COMTD1, from the bryozoan Bugula neritina, was the target of a 63-residue minibinder. Its site offered two exposed strand edges and a largely hydrophobic helical surface. All structures and binding outcomes described here were computed by a predictive model, and none was measured.

The target sequence, possibly a single domain: MDYITYGSEENGNQSRGVIVYEDKSDMSKAAGRMEYMSKHRSPLLPVQEKLAKVTEQHSEGVMLSAPDSTMILTNMLKFSGAKKCIDVGVFTGYSALSWALSIPEDGKVVALDVSEEDASIGKPFWKEAGVEHKIDLRIAPANKSLQEMLDSGEGGSYDFMYIDADKEGYDTYYELGLKLLRAGGIIAIDNVS

The starting binder and first lead: MEPNDRVILLRKSGIIQVFENPAAFEKGEPVQTVAVPVAEEDPELRKELLEAYLKAAAAMAAQ

The two are predicted to dock like this:
């Protein structure tokens, strides 16, 4: 009884999983709200599926985050009303696309990567999705860009930070993120093993 | 649980961990960690994370 099942048998773009509660007493009040809100799931847009396929076929063989883990984050962005996001590690731009689609029209994703070549792959898809205006791509080492954002007075102003980049930099990105995120801001770290 | 199920763990602290499958879950090897760093020490921010997580989980459960 300590978990809820979600999804169905894998059918192309769908997967199945479970949600486990470490302490059900913290969850008792929220369980009723879960049932109240249980009716809404947005499928991936065709443009997201196209960029995902391009990414899977990239010569460097980069693995995308699982759809389930990305969906948790995009739903958290939507439900929290997040507007200002940082994406550390852009690669082909799939994550930046996902965040940009999940924030309001006046929202912003500051997307940080060192490879303009890889990040340029995503730009046509951002444009097709109508979210290119929300994405501020900065090509430089992420520690430098993050520090410049702090030096510009943006401390405490961001709602969300996603880290999926060079593992050697994660401690630095995390510490700078703590300074850039507002109280209550969310930080997500991918592939921490 | 099925052998290929994604496992999403809501920790008492409010931290959320995503595991590839039950075997990874048993080993404590997450593929994603989500935190509200201040929320671990602030009950209202911890409640905010819990609410957002449960809304996300409910959306996934509804398919």
């Amino acid at each position: 009884m300590d978990y809820i099942t979600y999804g169905s048998e894998e059918n192309g773009n769908q997967s199945r999983g479970v949600i486990v509660y470490e302490d059900k007493s913290d969850m008792s009040k929220a369980a009723g709200r879960m049932e109240y809100m249980s009716k809404h799931r947005s499928p991936l847009l065709p443009v997201q599926e196209k960029l995902a396929k391009v990414t899977e076929q990239h010569s460097e063989g980069v693995m995308l985050s699982a759809p389930d883990s990305t969906m948790i984050l995009t739903n958290m962005l939507k439900f929290s009303g997040a507007k200002k996001c940082i994406d550390v590690g852009v690669f082909t731009g799939y994550s930046a696309l996902s965040w940009a689609l999940s924030i309001p029209e006046d929202g912003k994703v500051v997307a940080l990567d060192v490879s303009e070549e890889d990040a340029s792959i995503g730009k046509p898809f951002w444009k097709e999705a109508g979210v290119e205006h929300k994405i501020d791509l900065r090509i430089a080492p992420a520690n430098k860009s993050l520090q410049e954002m702090l030096d510009s007075g943006e401390g405490g102003s961001y709602d969300f930070m996603y880290i999926d980049a060079d593992k050697e930099g994660y401690d630095t990105y995390y510490e700078l993120g703590l300074k850039l995120l507002r109280a209550g801001g969310i930080i997500a770290i991918d592939n921490v093993s | 649980m099925e052998p290929n199920d994604r496992v999403i763990l809501l920790r008492k602290s409010g931290i959320i961990q995503v595991f590839e499958n039950p075997a990874a879950f048993e080993k404590g090897e997450p593929v994603q960690t989500v935190a509200v760093p201040v929320a671990e020490e602030d009950p209202e921010l911890r409640k905010e994370l819990l609410e957002a997580y449960l809304k996300a989980a409910a959306a996934m459960a509804a398919q």

The binder's first strand paired with target Arg16 to Glu22, and its third with target Ile187 to Asn191. Its second helix lay across target Ile72, Met76 and Phe79.

## Design 1: Asp5Glu, Lys12Ser, Val31Ile, Val34Leu

Asp5 had formed a salt bridge with target Arg16, and Lys12 had touched target Glu22 and Asp23. Val31 had paired with target Asn191, while Val34 rested on target Leu73 and Met76. According to the prediction, the variant bound worse than the starting binder. No reliable pose emerged, and no single change could be blamed.

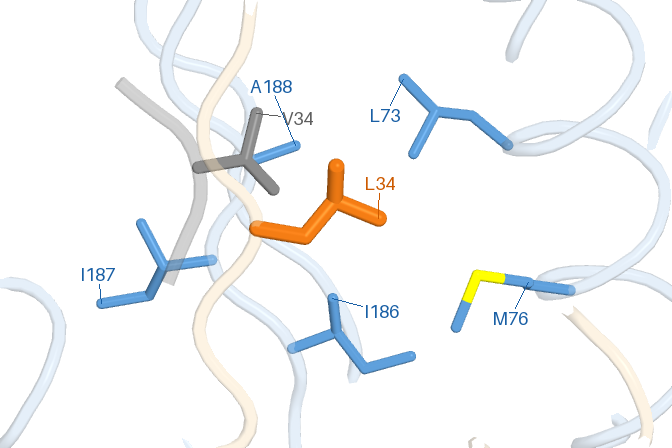
Val34Leu near target Leu73 and Met76, with the old side chain gray, the new one orange and target residues blue. Only one of the repeated predictions is pictured each time, with dashes for its possible hydrogen bonds; the text counts only contacts that most of the models share.

## Design 2: Ala62Ile

Ala62, at the end of the second helix, had touched target Ser38 and Lys39. Between this variant and the current lead, neither was predicted to bind better. Isoleucine met the same residues, suggesting that its extra bulk found little to bury.

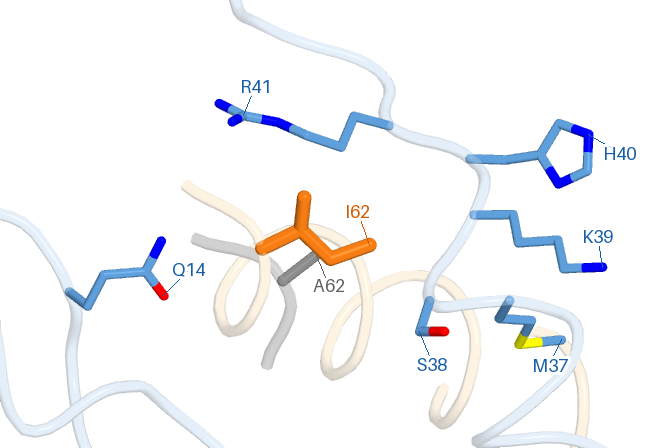
Ala62Ile near target Ser38 and Lys39, with the old binder laid onto the new pose.

## Design 3: Leu54Tyr

Leu54, in the second helix, had rested against target Ala30. The computed effect on binding was neutral. Tyrosine also reached target Arg33, but that arginine's salt bridge with binder Glu51 disappeared, as did the contact of binder Gln32 with target Leu73. Gain and losses may have cancelled.

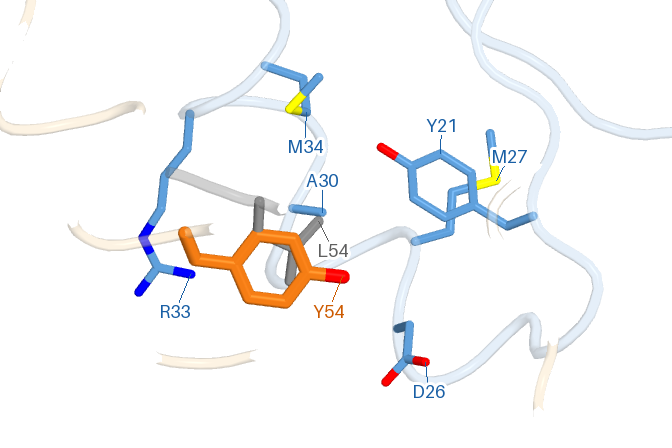
Leu54Tyr beside target Ala30 and Arg33.

## Design 4: Leu10Val

Leu10, in the first strand, had made backbone hydrogen bonds with target Val20 and Glu22 and leaned on target Tyr21. The predicted complex was looser than with the current lead. Its geometry was uncertain, but valine, although well suited to strands, may have been too short to reach the tyrosine.

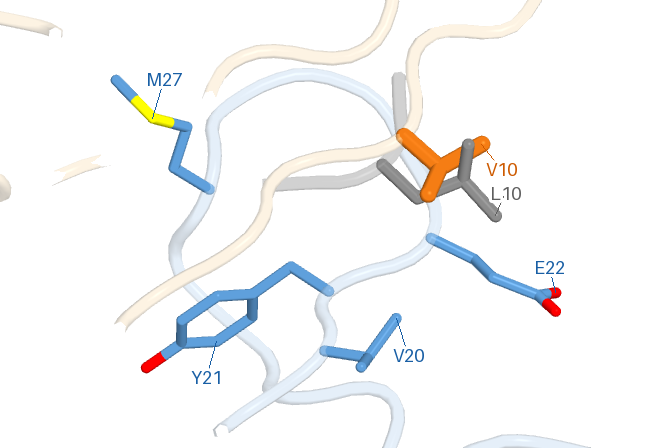
Leu10Val beside target Val20, Tyr21 and Glu22.

## Design 5: Ala61Gly

Ala61, late in the second helix, had touched target Tyr6. The variant was predicted to bind worse than the current lead and could not be placed reliably. Glycine removes a methyl group and tends to destabilize helices, and either effect could have contributed.

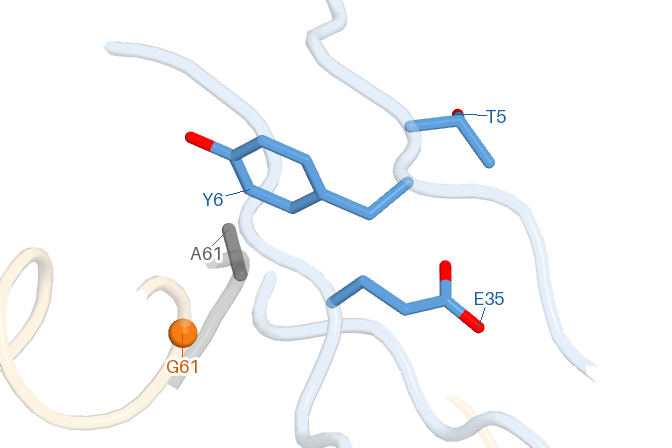
Ala61Gly near target Thr5 and Tyr6.

## Design 6: Phe25Glu

Phe25, in the first helix, had lain against target Val20. Neither the variant nor the current lead emerged as the better predicted binder. Glutamate made no persistent target contact, so the ring's contribution was probably dispensable.

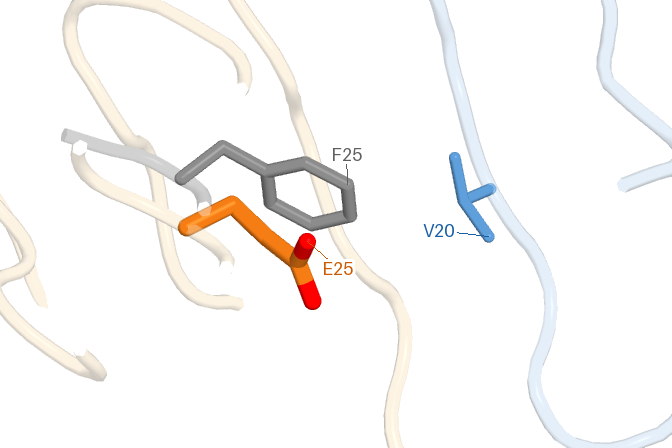
Phe25Glu beside target Val20.

## Design 7: Glu2Lys, Arg6Tyr, Val36His, Ala62Glu

Glu2 had grazed target Arg16, while Arg6 had paired with target Arg16 and Val18 and formed a salt bridge with target Asp68. Val36 had touched target Gly184 and Ile186, and Ala62 target Ser38 and Lys39. Together, the changes were computed to be neutral for binding. Without a dependable pose, this tolerance went unexplained.

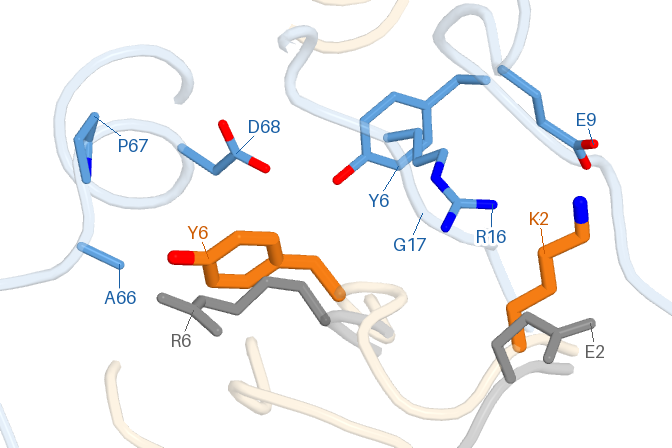
Arg6Tyr and Glu2Lys with target Arg16 and Asp68.

## Design 8: Gln63Tyr

The terminal Gln63 had hydrogen-bonded through its backbone to target Arg41. The modelled complex was about as tight as with the current lead. Tyrosine lay against target Met71 instead, and binder Leu10 and Leu54 gained contacts around target Asp26, apparently to no net benefit.

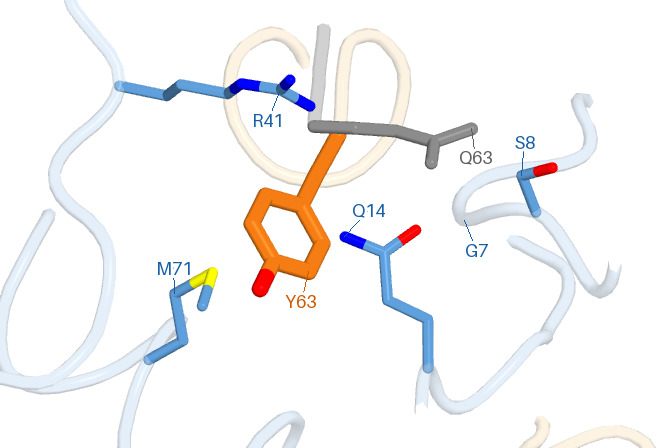
Gln63Tyr with target Arg41 and Met71.

## Design 9: Val34His

Val34, in the third strand, had sat against target Leu73 and Met76. The prediction had this variant binding worse than the current lead, still the starting binder. No trustworthy pose was found, but a larger, polar ring plausibly suited this hydrophobic patch poorly.

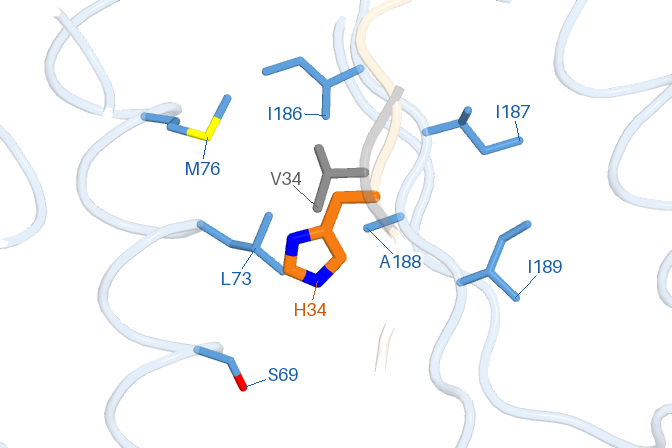
Val34His among target Leu73, Met76 and Ile186.

## Design 10: Met60Tyr

Met60, in the second helix, had nestled among target Tyr6, Asp68, Met71 and Ile72. Of the variant and the current lead, the variant was by far the better predicted binder, and it became the lead.

Tyrosine kept the same neighbors. Binder Ala56 gained a backbone hydrogen bond to target Asn75 and contact with target Met76, and binder Ala57 reached target Ile72. Binder Gln32 and Val34 lost touch with target Leu73 and Met76, respectively. The broad, rigid ring may have seated the helix better in this pose.

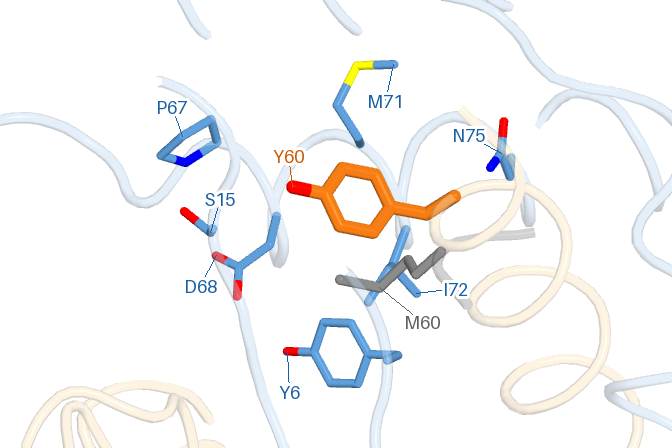
Met60Tyr among target Tyr6, Asp68, Met71 and Ile72.

## Design 11: Arg6Gln, Leu10Phe, Gln32Asn, Leu54Phe

Arg6 had formed its salt bridge with target Asp68, and Gln32 had hydrogen-bonded to target Asp190. Leu10 and Leu54 had both touched target Ile19 and Tyr21. The predicted effect on binding was strongly unfavorable, and the pose was unresolved. The lost charge, or crowding by the new rings, could have been responsible.

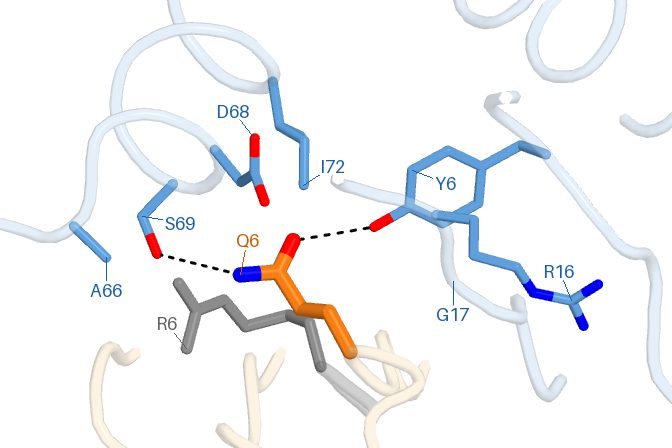
Arg6Gln near target Arg16 and Asp68.

## Design 12: Pro37Phe

Pro37, in the third strand, had touched target Leu178 and Ile187. The complex was predicted to be far tighter than with the current lead, and the change was carried forward alongside Met60Tyr.

Phenylalanine lay against target Tyr174 and Ile189 and paired through its backbone with target Ile187. The pose shifted: binder Val31 and Thr33 gave up their pairing with target Asn191 and Ile189, while binder Ile8 and Leu10 gained contact with target Ile72. Proline lacks a backbone amide hydrogen, so replacing it probably allowed a new strand register, with the ring adding hydrophobic burial.

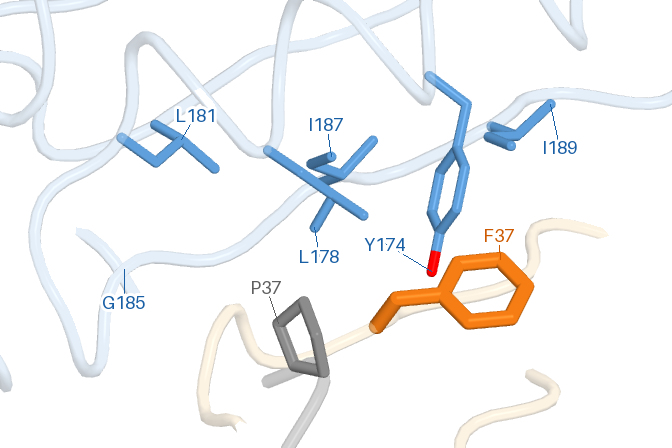
Pro37Phe among target Tyr174, Leu178, Ile187 and Ile189.

## Design 13: Asn4Asp, Asp5Tyr, Tyr60Glu, Gln63Asn

Asn4 had brushed target Arg16, the salt-bridge partner of binder Asp5. In the shifted pose, Tyr60 had rested on target Asn75 and Lys78, and Gln63 on target Met37. According to the prediction, the variant bound far worse than the current lead. It had no reliable pose, leaving the removal of Asp5's charge or Tyr60's ring as possible causes only.

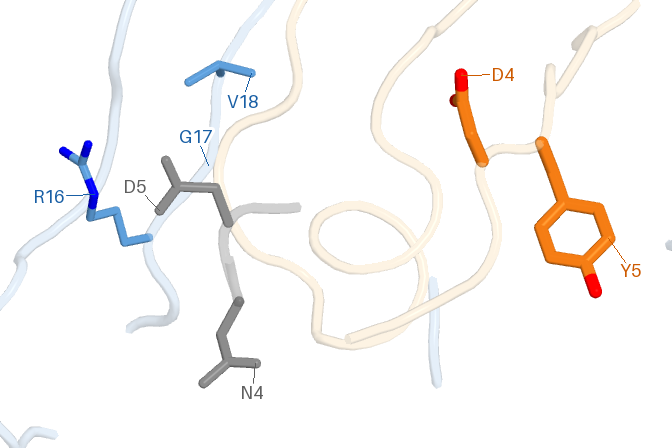
Asp5Tyr and Asn4Asp near target Arg16 and Val18, with the variant laid onto the earlier design's pose.

## Design 14: Ala57His

Ala57, in the second helix, had fitted against target Ile72 and Met76, its backbone bonded to target Asn75. Of the two designs, the current lead was much the better predicted binder. The variant adopted another pose, with histidine against target Lys167 and Tyr170, and binder Lys12 lost its salt bridge to target Asp23. The original space probably had room for little more than a methyl group.

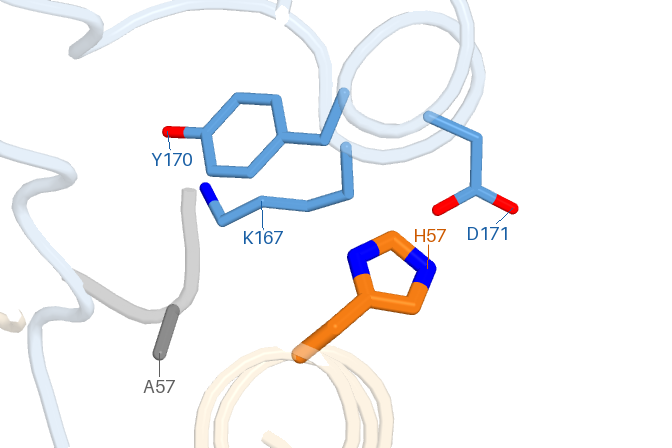
Ala57His near target Lys167 and Tyr170, with the old binder laid onto the new pose.

## Design 15: Arg11Lys, Ala35Ser, Ala52Glu, Tyr60Met

Arg11 had formed a salt bridge with target Glu22, and Ala35 had paired with target Ile189. Ala52 had skimmed target Phe79, while Tyr60 touched target Asn75 and Lys78. The computed effect on binding was favorable, and all four changes entered the lead.

Lys11 lost the salt bridge, but Ser35 added a hydrogen bond to target Asn191, and both Glu52 and Met60 settled against target Phe79. No change could be credited alone. The return to methionine suggested that tyrosine's earlier advantage may have depended on the earlier pose.

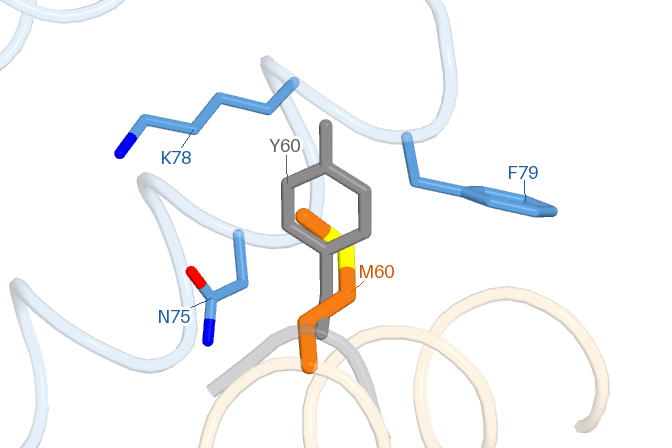
Tyr60Met beside target Asn75, Lys78 and Phe79.

## Design 16: Lys12His, Tyr53Phe, Ala56Ile, Ala62Phe

Lys12 had formed a salt bridge with target Asp23. Tyr53 had lain among target Met76, Phe79, Ser80 and Ile186, hydrogen-bonding to the backbone of target Gly184. Ala56 had touched target Phe79, while Ala62 made only glancing contacts. The predicted complex was far looser than with the current lead.

The pose moved, His12 found no lasting partner, and Phe53 lay against target Ile72, Leu73 and Met76. Losing the salt bridge and hydroxyl, or adding bulk at binder position 56, may have unseated the binder.

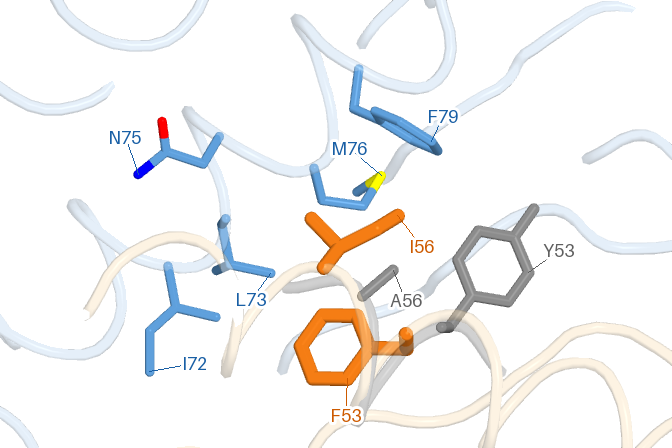
Tyr53Phe and Ala56Ile near target Ile72, Met76 and Phe79, with the old binder laid onto the new pose.

## Design 17: Phe25Trp, Gln32Gly, Ser35Glu, Leu54Val

Phe25 had touched target Met1 and Val20, and Leu54 target Tyr21 and Met76. Gln32 had hydrogen-bonded to target Ser65, Ser69 and Asp190, and Ser35 to target Asn191. The variant was predicted to bind about as well as the current lead, which was retained.

Those side-chain hydrogen bonds vanished, but Glu35 kept the backbone pairing with target Ile189, and binder Ile16 and Val31 reached target Leu73 and Leu64, respectively. The lost bonds were presumably either minor or compensated.

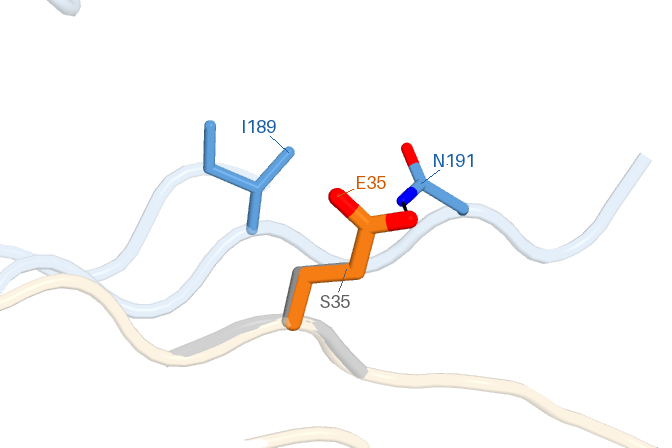
Ser35Glu beside target Ile189 and Asn191.

## The resulting binder

The best overall was design 15, predicted to bind far better than the starting binder. It carried Arg11Lys, Ala35Ser, Pro37Phe and Ala52Glu, with methionine restored at position 60.

Its sequence: MEPNDRVILLKKSGIIQVFENPAAFEKGEPVQTVSVFVAEEDPELRKELLEEYLKAAAAMAAQ

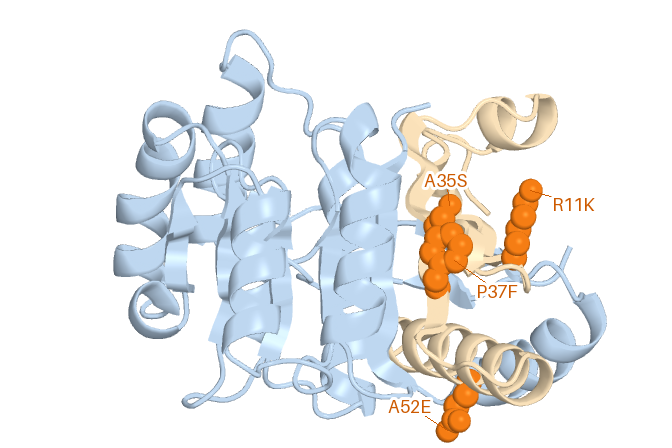
The whole final complex, with the target pale blue, the binder pale orange and side chains that differ from the start as orange spheres.

The predictions favored a binder that paired with both target strand edges. Along target Arg16 to Glu22, they preferred leucine to valine at binder position 10, and the best design retained binder Asp5, Arg6 and Lys12 opposite complementary charges, although none of these three was tested alone. Along target Ile187 to Asn191, they favored a small hydrophobic residue at binder position 34 and phenylalanine at 37, offering both a ring and a backbone donor.

On the binder's second helix, the favored face placed Tyr53 against target Met76 and Phe79, alanine at 57 and 61, and a large, uncharged methionine or tyrosine at 60. Single changes at binder positions 25, 54, 62 and 63 made little predicted difference. The predictions argued against proline at 37, histidine at 34 or 57, and glycine at 61.